# Pairing a helical minibinder with Sirex odorant binding protein 11

How do you hold on to a surface that mixes oil and charge? That was the problem posed by this site on odorant binding protein 11 from Sirex. It offered isoleucine, valine and proline, which favor being buried, right beside glutamates and lysines, which favor water. A binder had to cover the first group without stranding the second.

Here is the target sequence: MKSFFLICFLCISGTLAARPKAETKEECYKSSGLTADDVKAVKSSSLTPEQQKVLGAYFVCFLKDRGILSDNGHFDIEASKKDIEPEHLEIAQPVLEVCGKDEGSNALETTMKLLMCTKEKSGNVLFETLDLF

And here is the starting minibinder: QTLEDVKEAAEKYFKEPTEESFNEVKQVIAEYVSENSKSGELKRFAGELLGQPKENIAYNIALIRYLIKLIEKEQQ

Predicted starting complex, target first:
Amino acid sequence: MKSFFLICFLCISGTLAARPKAETKEECYKSSGLTADDVKAVKSSSLTPEQQKVLGAYFVCFLKDRGILSDNGHFDIEASKKDIEPEHLEIAQPVLEVCGKDEGSNALETTMKLLMCTKEKSGNVLFETLDLF
Amino acid sequence: QTLEDVKEAAEKYFKEPTEESFNEVKQVIAEYVSENSKSGELKRFAGELLGQPKENIAYNIALIRYLIKLIEKEQQ
């Protein structure tokens, strides 16, 4: 009885791999060096090559930490949908279905393709609604 | 323009997503927002719709539905 309950309880508790987005954001800001000015530049149409590199590093960190992006550049569309609040899923889904399928040869390339595709398809709407910064 | 005008134009577009119905729903939403909205978010997202290519049909439908939800929430 005791061992059976412990095993079942730990299996349920052991699914706490997903942490609050605020913790992911804090870690990825630190590791990438992304600044508030860089975030502002994302929402404009003007990114320097260095800002693109920092943004890419931020999102590789973010998407990997949340279990959405693999080391080899596979983007898991279903994992991404699960990480989106239900009220925002309807607006995000048509973009994910198009932009999430165009993978690169590695994590950074897939991430940059995804970001540029998302900006092209939705402008700033998804960057403002999905709690990414 | 009223919320019912927005919904009618939107439904016409959802049923037949042509260039004409897209231009109509964009115009009705823009006029509604200009006349009625106090929300910066609603104004920005309506502006994003105006800049959308007509070919981005699935996303444009989703954005119009999201805008209608924002409008309904503002009227409560």

Every structure and outcome I describe was computed, and none was tested at the bench. The binder has 76 residues, so any residue I number above that belongs to the target.

At the start, the binder's third helix laid Arg44, Phe45 and Glu48 along the target's stretch from Asn124 to Thr129. In the following loop, Gln52 and Asn56 hydrogen-bonded to the backbone of Lys121. The fourth helix brought Tyr59, Ala62, Leu63 and Tyr66 against the surface around Ile91, while Arg65 and Lys69 formed salt bridges with Glu90. A script chose the replacements, and each variant was built from and compared with the best design so far, which I call the working design.

## The third and fourth helices

We began with F45M, and the predicted outcome was a large loss of affinity. The binder's Phe45 had spanned Val125, Glu128 and Thr129, whereas methionine reached only Val125. The hydrogen bonds from Glu48 and Gln52 to the target backbone also disappeared, as did the contact between Tyr66 and Thr129. A flexible chain was probably a poor substitute for a broad, rigid ring. The working design stayed as it was.

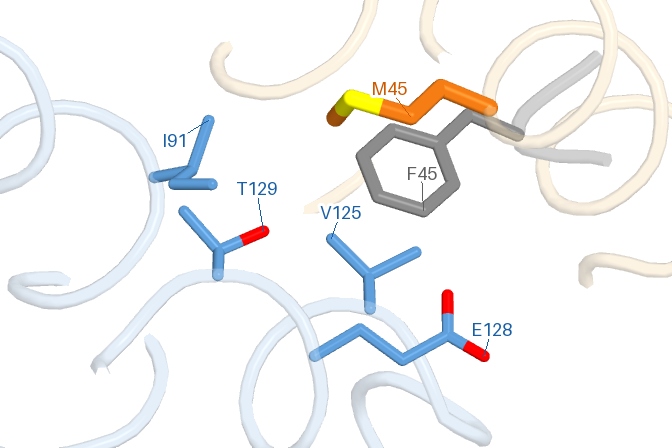
F45M is shown near Val125, Glu128 and Thr129, with the old side chain gray, the new one orange and the target's residues blue. Here and below, any dashes link polar atoms that lie close in one sampled model; the text follows the consensus of the predictions, so the two can differ.

The next variant combined F45L, E48R, N56H and Y59A, and its predicted affinity was severely compromised. The binder could no longer be placed reliably, so there were no new contacts to read. Two aromatic rings had gone, including Tyr59, which had covered Ile91, Val95, Lys121 and Ser122. Losing that surface may have mattered, but four simultaneous replacements could not be judged separately.

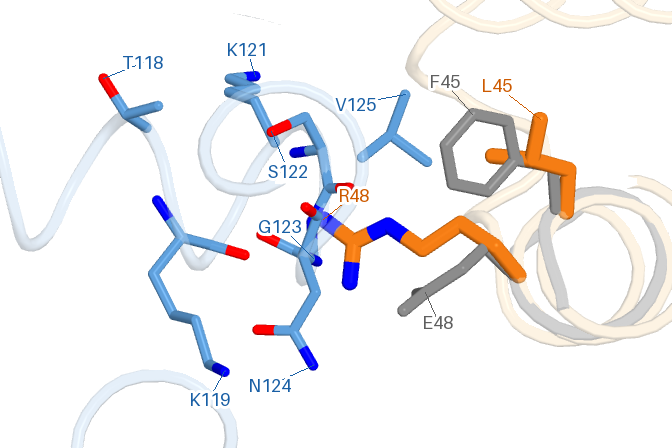
E48R and F45L are laid onto the earlier design's pose, beside target residues Thr118, Lys119 and Lys121 through Val125.

Here was the story with A62M: the binder was predicted to bind far worse. Ala62, on the fourth helix, had nestled against Ile91 and Pro94, and with methionine there, no trustworthy complex emerged. Since this replacement came alone, I would infer that the gap suited a methyl group and left little room for a long side chain.

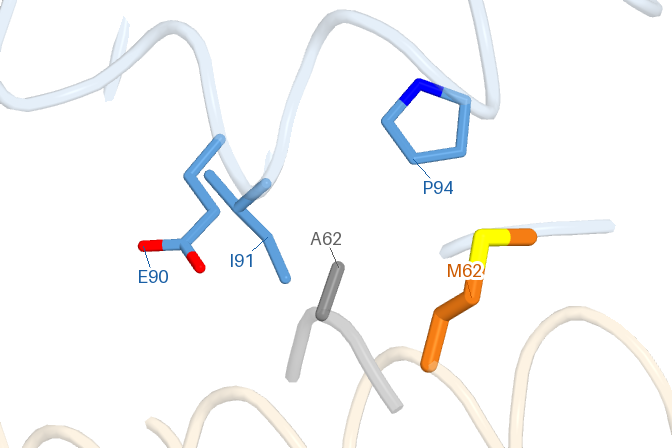
A62M is shown with the target's Glu90, Ile91 and Pro94.

Once E48L and R65L were in the sequence, predicted affinity was lower. Leu48 touched Val125 and Glu128 but could not reproduce the hydrogen bond from Glu48 to the Asn124 backbone. Leu65 gave up the Glu90 salt bridge and found no lasting partner. The binder moved, carrying Phe45 from Val125 and Glu128 toward His88 and Ile91. Either lost polar link could have contributed, and neither replacement was kept.

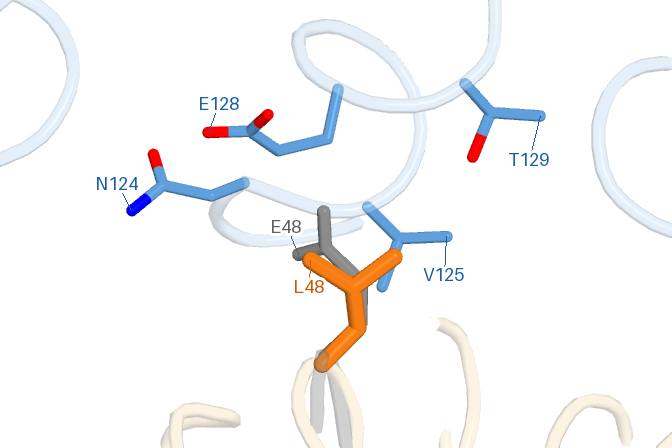
E48L is shown near Asn124, Val125, Glu128 and Thr129, with the old binder laid onto the new pose.

## The patch between Ile91 and Val125

For Y59F, the prediction was a gain of affinity. Without its hydroxyl, this fourth-helix ring kept Ile91, Val95 and Ser122 and exchanged Lys121 for Val125. The gain came even though Gln52 lost its backbone hydrogen bond. A hydroxyl is costly to bury without a good partner, so a purely hydrocarbon ring plausibly suited this largely nonpolar patch better. This variant became the working design.

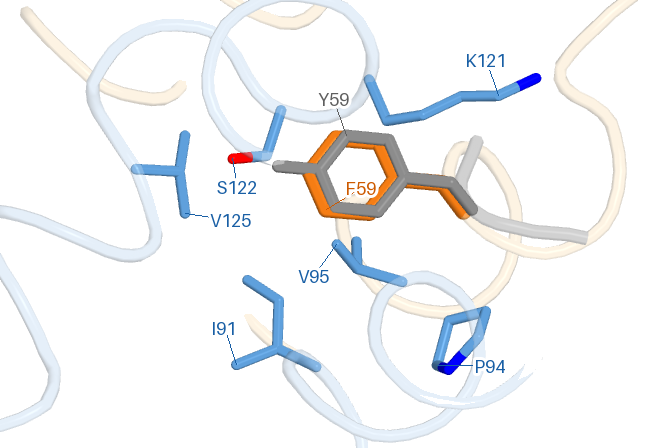
Y59F is shown among the target's Ile91, Pro94, Val95, Lys121, Ser122 and Val125.

With E48Q and F59W together, modelled affinity was badly compromised. Gln48 lay against Val125, as the glutamate had. Trp59 retained the phenylalanine's partners, reached Leu126 and hydrogen-bonded to the Lys121 backbone. However, Asn56 lost its own bond to that backbone, and Ala62 left Pro94. The larger ring may have displaced its neighbors, although the glutamine's share was unknown.

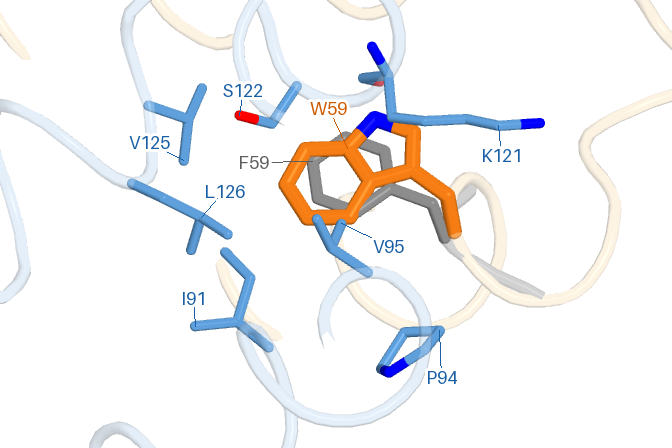
F59W is shown with the target's Ile91, Val95, Lys121, Ser122, Val125 and Leu126.

The variant carrying F45M and L63H was expected to bind worse. This time Met45 kept Glu128 and Thr129 but missed Val125, so methionine again covered only part of the ring's footprint. On the fourth helix, His63 met Ile91 just as leucine had, though with a more polar side chain. I could not divide the loss between the two.

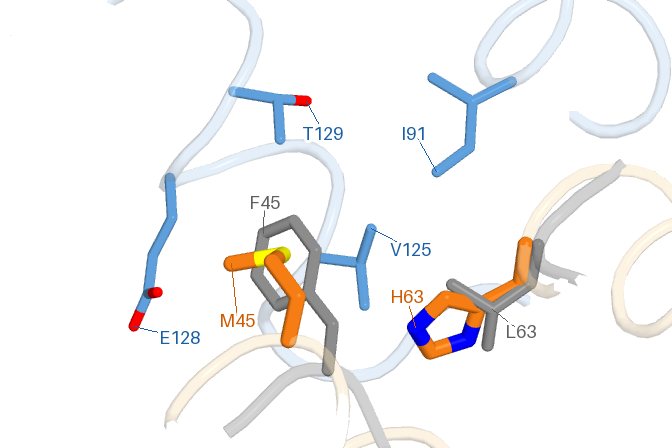
F45M and L63H are shown with the target's Ile91, Val125, Glu128 and Thr129.

Once F59L and L63R were introduced, computed affinity was much lower. The model gave no dependable arrangement of the two proteins. Phe59 and Leu63 had both rested on Ile91, and this variant shrank one while putting a charge on the other. Either change could have undermined the nonpolar center of the interface.

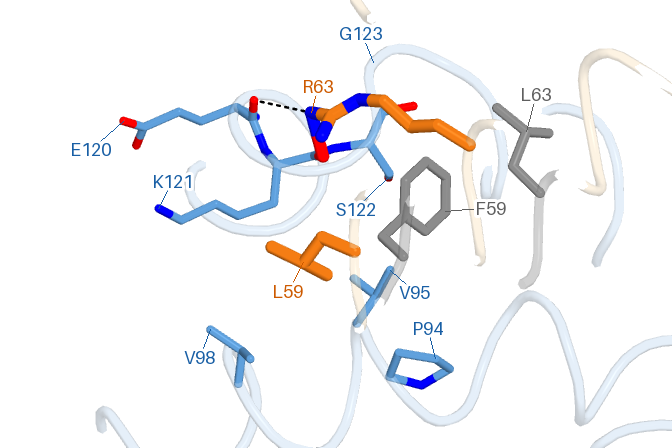
F59L and L63R are shown with target residues including Pro94, Val95, Val98, Lys121 and Ser122.

Then came F45Y, E48D, A62M and L63T, with a steep loss of affinity predicted. Here too, the binder's position was uncertain. The original residues had touched the target from Ile91 and Pro94 across to Val125 and Thr129. A62M had already unsettled the complex by itself, which made it a reasonable suspect and left little to learn about the other three.

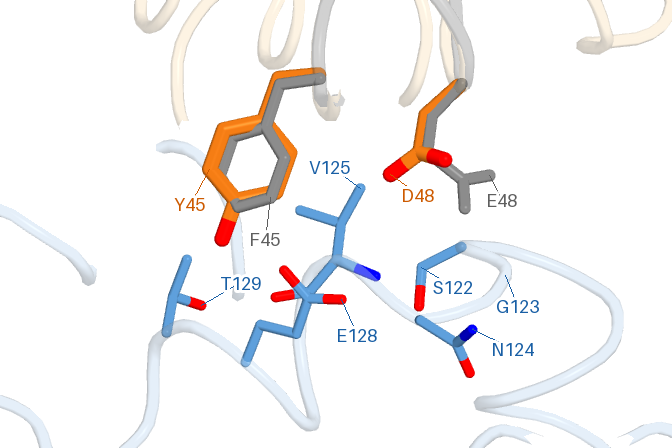
F45Y and E48D are laid onto the earlier design's pose, beside target residues Ser122 through Val125, Glu128 and Thr129.

For E48L alone, predicted affinity was heavily compromised. Leucine kept the glutamate's contact with Val125 and added Glu128. Arg44 and Asn56 gained backbone hydrogen bonds, and Phe59 reached Leu126. Against that, Phe45 left Glu128, Ala62 left Pro94, and Tyr66 left Thr129. This exchange did not obviously explain so large a loss, but a branched hydrocarbon may have been ill suited beside the target's polar backbone and Glu128.

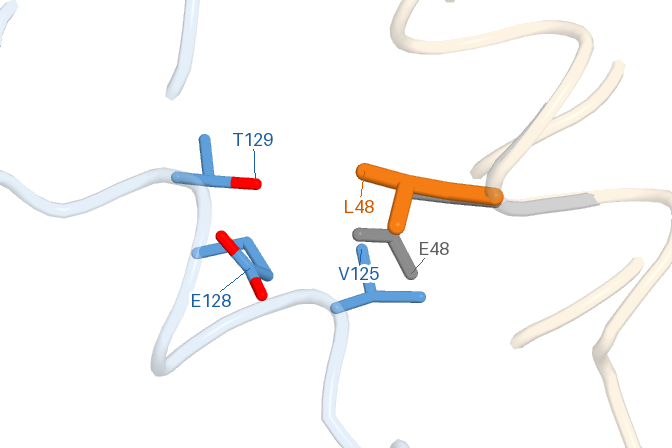
E48L is shown near Val125, Glu128 and Thr129, with the old binder laid onto the new pose.

So how about F59L with R65K? That variant was predicted to bind much worse. Leu59 held Val95 and Ser122 but fell short of Ile91 and Val125. Lys65 preserved the Glu90 salt bridge without the arginine's close side-chain contact. Gln52 found the Ser122 backbone, while Ala62 and Tyr66 lost Pro94 and Thr129, respectively. Leucine looked too small to span the patch, though the lysine may also have cost something.

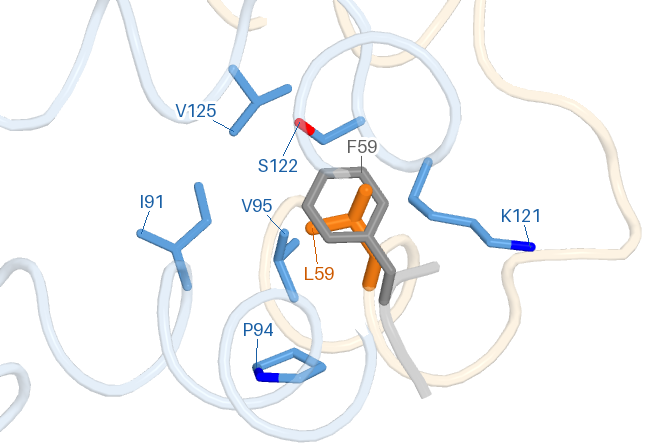
F59L is shown among the target's Ile91, Pro94, Val95, Lys121, Ser122 and Val125.

## The rim and the supporting helices

Once V25A and A58D were in place, predicted affinity was higher. Position 25, on the second helix, stayed clear of the target, and position 58, on the fourth, only grazed Pro94 both before and after. Gln52 regained its bond to the Lys121 backbone, while Phe45 and Tyr66 both lost Thr129. The contacts offered no clear explanation. Both replacements were carried into the working design.

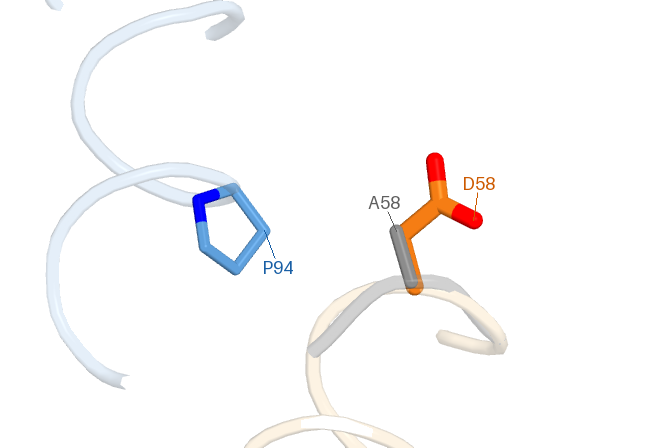
A58D is shown beside the target's Pro94.

The next variant brought D5S, E41Q, L42I and E48R, and the predicted outcome was a gain of affinity. Position 5, on the first helix, and positions 41 and 42, on the third, had no persistent contact with the target either way. Glu48 had been touching Ser122 and Val125; arginine kept both, added Gly123 and hydrogen-bonded to the Glu120 backbone. Tyr66 recovered Thr129, and Leu63 lost Ile91.

Arginine's long stem and hydrogen-donating tip plausibly suited this stretch. Still, E48R was never tested alone, and it had appeared earlier in a much weaker prediction, alongside the loss of both rings at 45 and 59. All four replacements entered the working design.

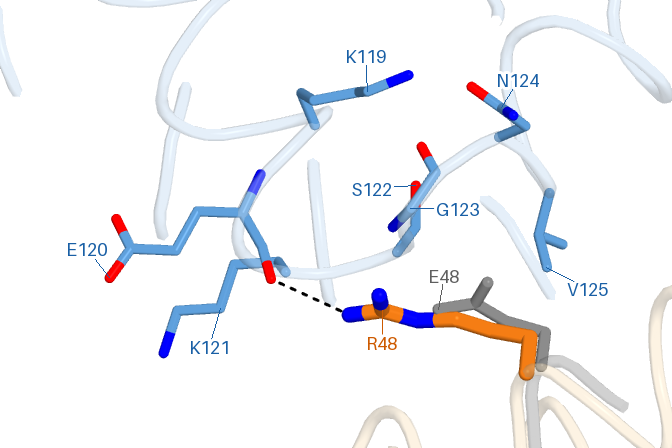
E48R is shown along target residues Lys119 through Val125.

With R48I, N56Q, F59Y and L63F, computed affinity was deeply compromised. Ile48 lost the Glu120 hydrogen bond and lay against Val125 and Glu128. Gln56 traded the Lys121 bond for contact with Gly123. Tyr59 hydrogen-bonded to the Ile91 backbone but left Pro94, and Phe63 added Ile91 to Val125. The binder settled differently, breaking the salt bridges of Arg44 and Arg65. The new contacts apparently could not repay those lost polar links.

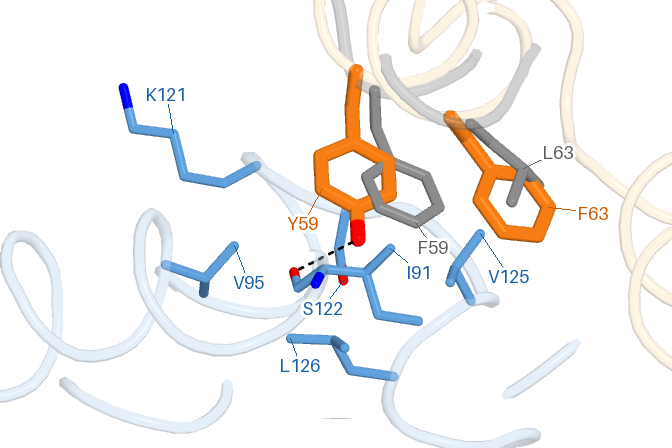
F59Y and L63F are shown near Ile91, Val95, Lys121, Ser122, Val125 and Leu126, with the old binder laid onto the new pose.

## Around Glu90, Ile91 and Glu128

As for A62S with Y66E, that variant was modelled to bind worse. Ser62 exchanged Pro94 for Ile91 and hydrogen-bonded to the Glu90 backbone. Glu66 kept Ile91 but lost the tyrosine's hydrogen bond to His88 and its contact with Thr129. It also brought negative charge toward the acidic Glu87 and Glu90. That seemed the likelier liability, although neither replacement was isolated.

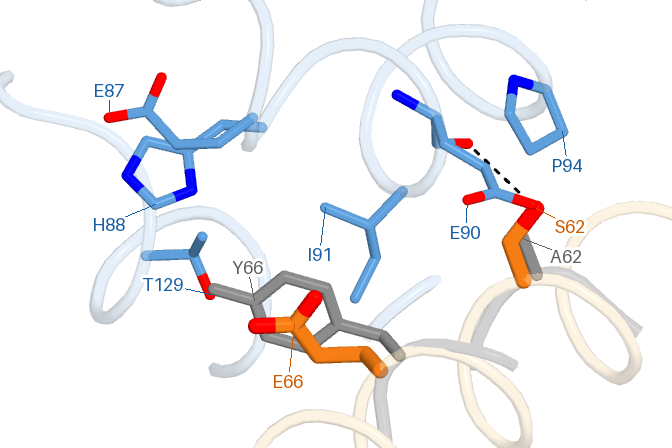
Y66E and A62S are shown with the target's Glu87, His88, Glu90, Ile91, Pro94 and Thr129.

Once R44I and R65M were in the sequence, expected affinity was far lower. The arginines had formed salt bridges with Glu128 and Glu90, respectively, and neither uncharged substitute stayed in touch with the target. The binder repositioned, and Arg48 took over Glu128 at the expense of Glu120 and Ser122. I read this as a sign that the paired charges had helped keep the helices aligned.

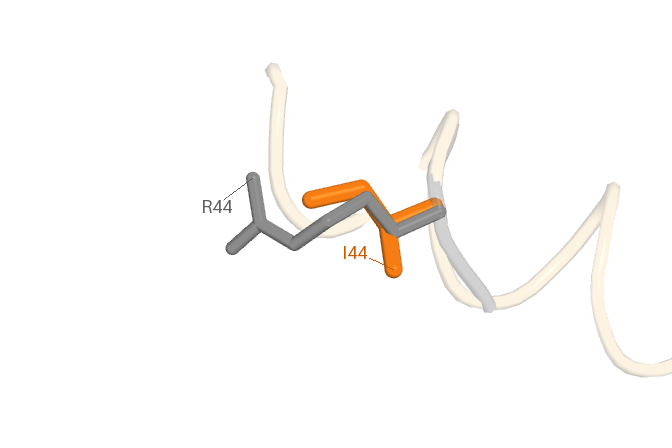
R44I is shown with the old binder laid onto the new pose and no target residue close enough to draw.

For F59E with K69R, the prediction was a major loss of affinity. No credible bound structure was obtained. Phe59 had by then covered Ile91, Pro94, Val95, Lys121, Ser122 and Val125, while Lys69 had paired with Glu90. Arginine preserved that positive charge, so a carboxylate facing the nonpolar patch was the more probable cause. The working design remained unchanged.

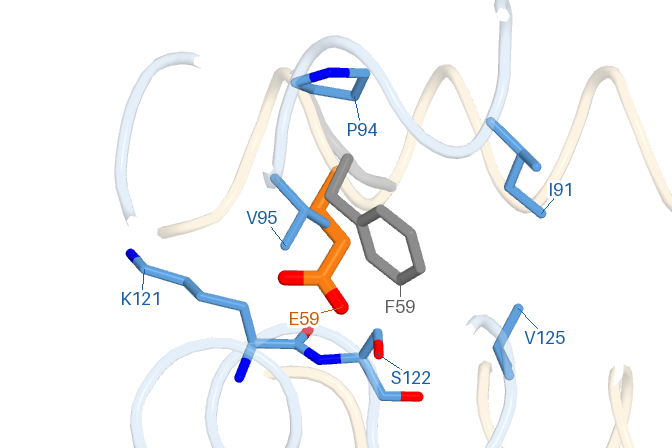
F59E is laid onto the earlier design's pose, among Ile91, Pro94, Val95, Lys121, Ser122 and Val125.

## What this surface asks of a binder

The best design overall carried D5S, V25A, E41Q, L42I, E48R, A58D and Y59F. Its interface was modelled with confidence, and it was predicted to bind far better than the starting design.

Here is its sequence: QTLESVKEAAEKYFKEPTEESFNEAKQVIAEYVSENSKSGQIKRFAGRLLGQPKENIDFNIALIRYLIKLIEKEQQ

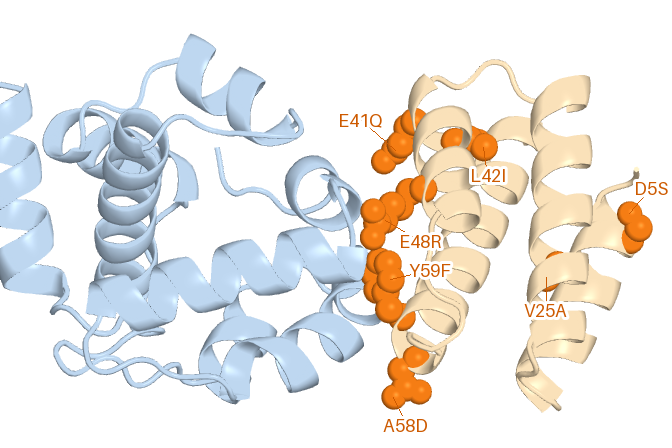
The whole final complex is shown with the target pale blue, the binder pale orange and the side chains that differ from the start as orange spheres.

The predictions favored a nonpolar center: phenylalanine at binder position 59 spanning Ile91, Val95 and Val125, another at 45 over Val125 and Glu128, and a small alanine at 62 against Pro94. Those preferences had support from single replacements. Leu63 beside Val125 and Tyr66 beside His88 and Ile91 also appeared worth keeping, on evidence from combinations only.

Around that center, the predictions favored positive charges and hydrogen bonds. Arg44 met Glu128, Arg65 and Lys69 met Glu90, and Arg48, Gln52 and Asn56 held the backbone of Glu120 and Lys121. They argued against methionine at 45 or 62 and leucine at 48. More tentatively, they warned against shrinking, enlarging or charging the ring at 59, and against removing the charges that faced the target's glutamates.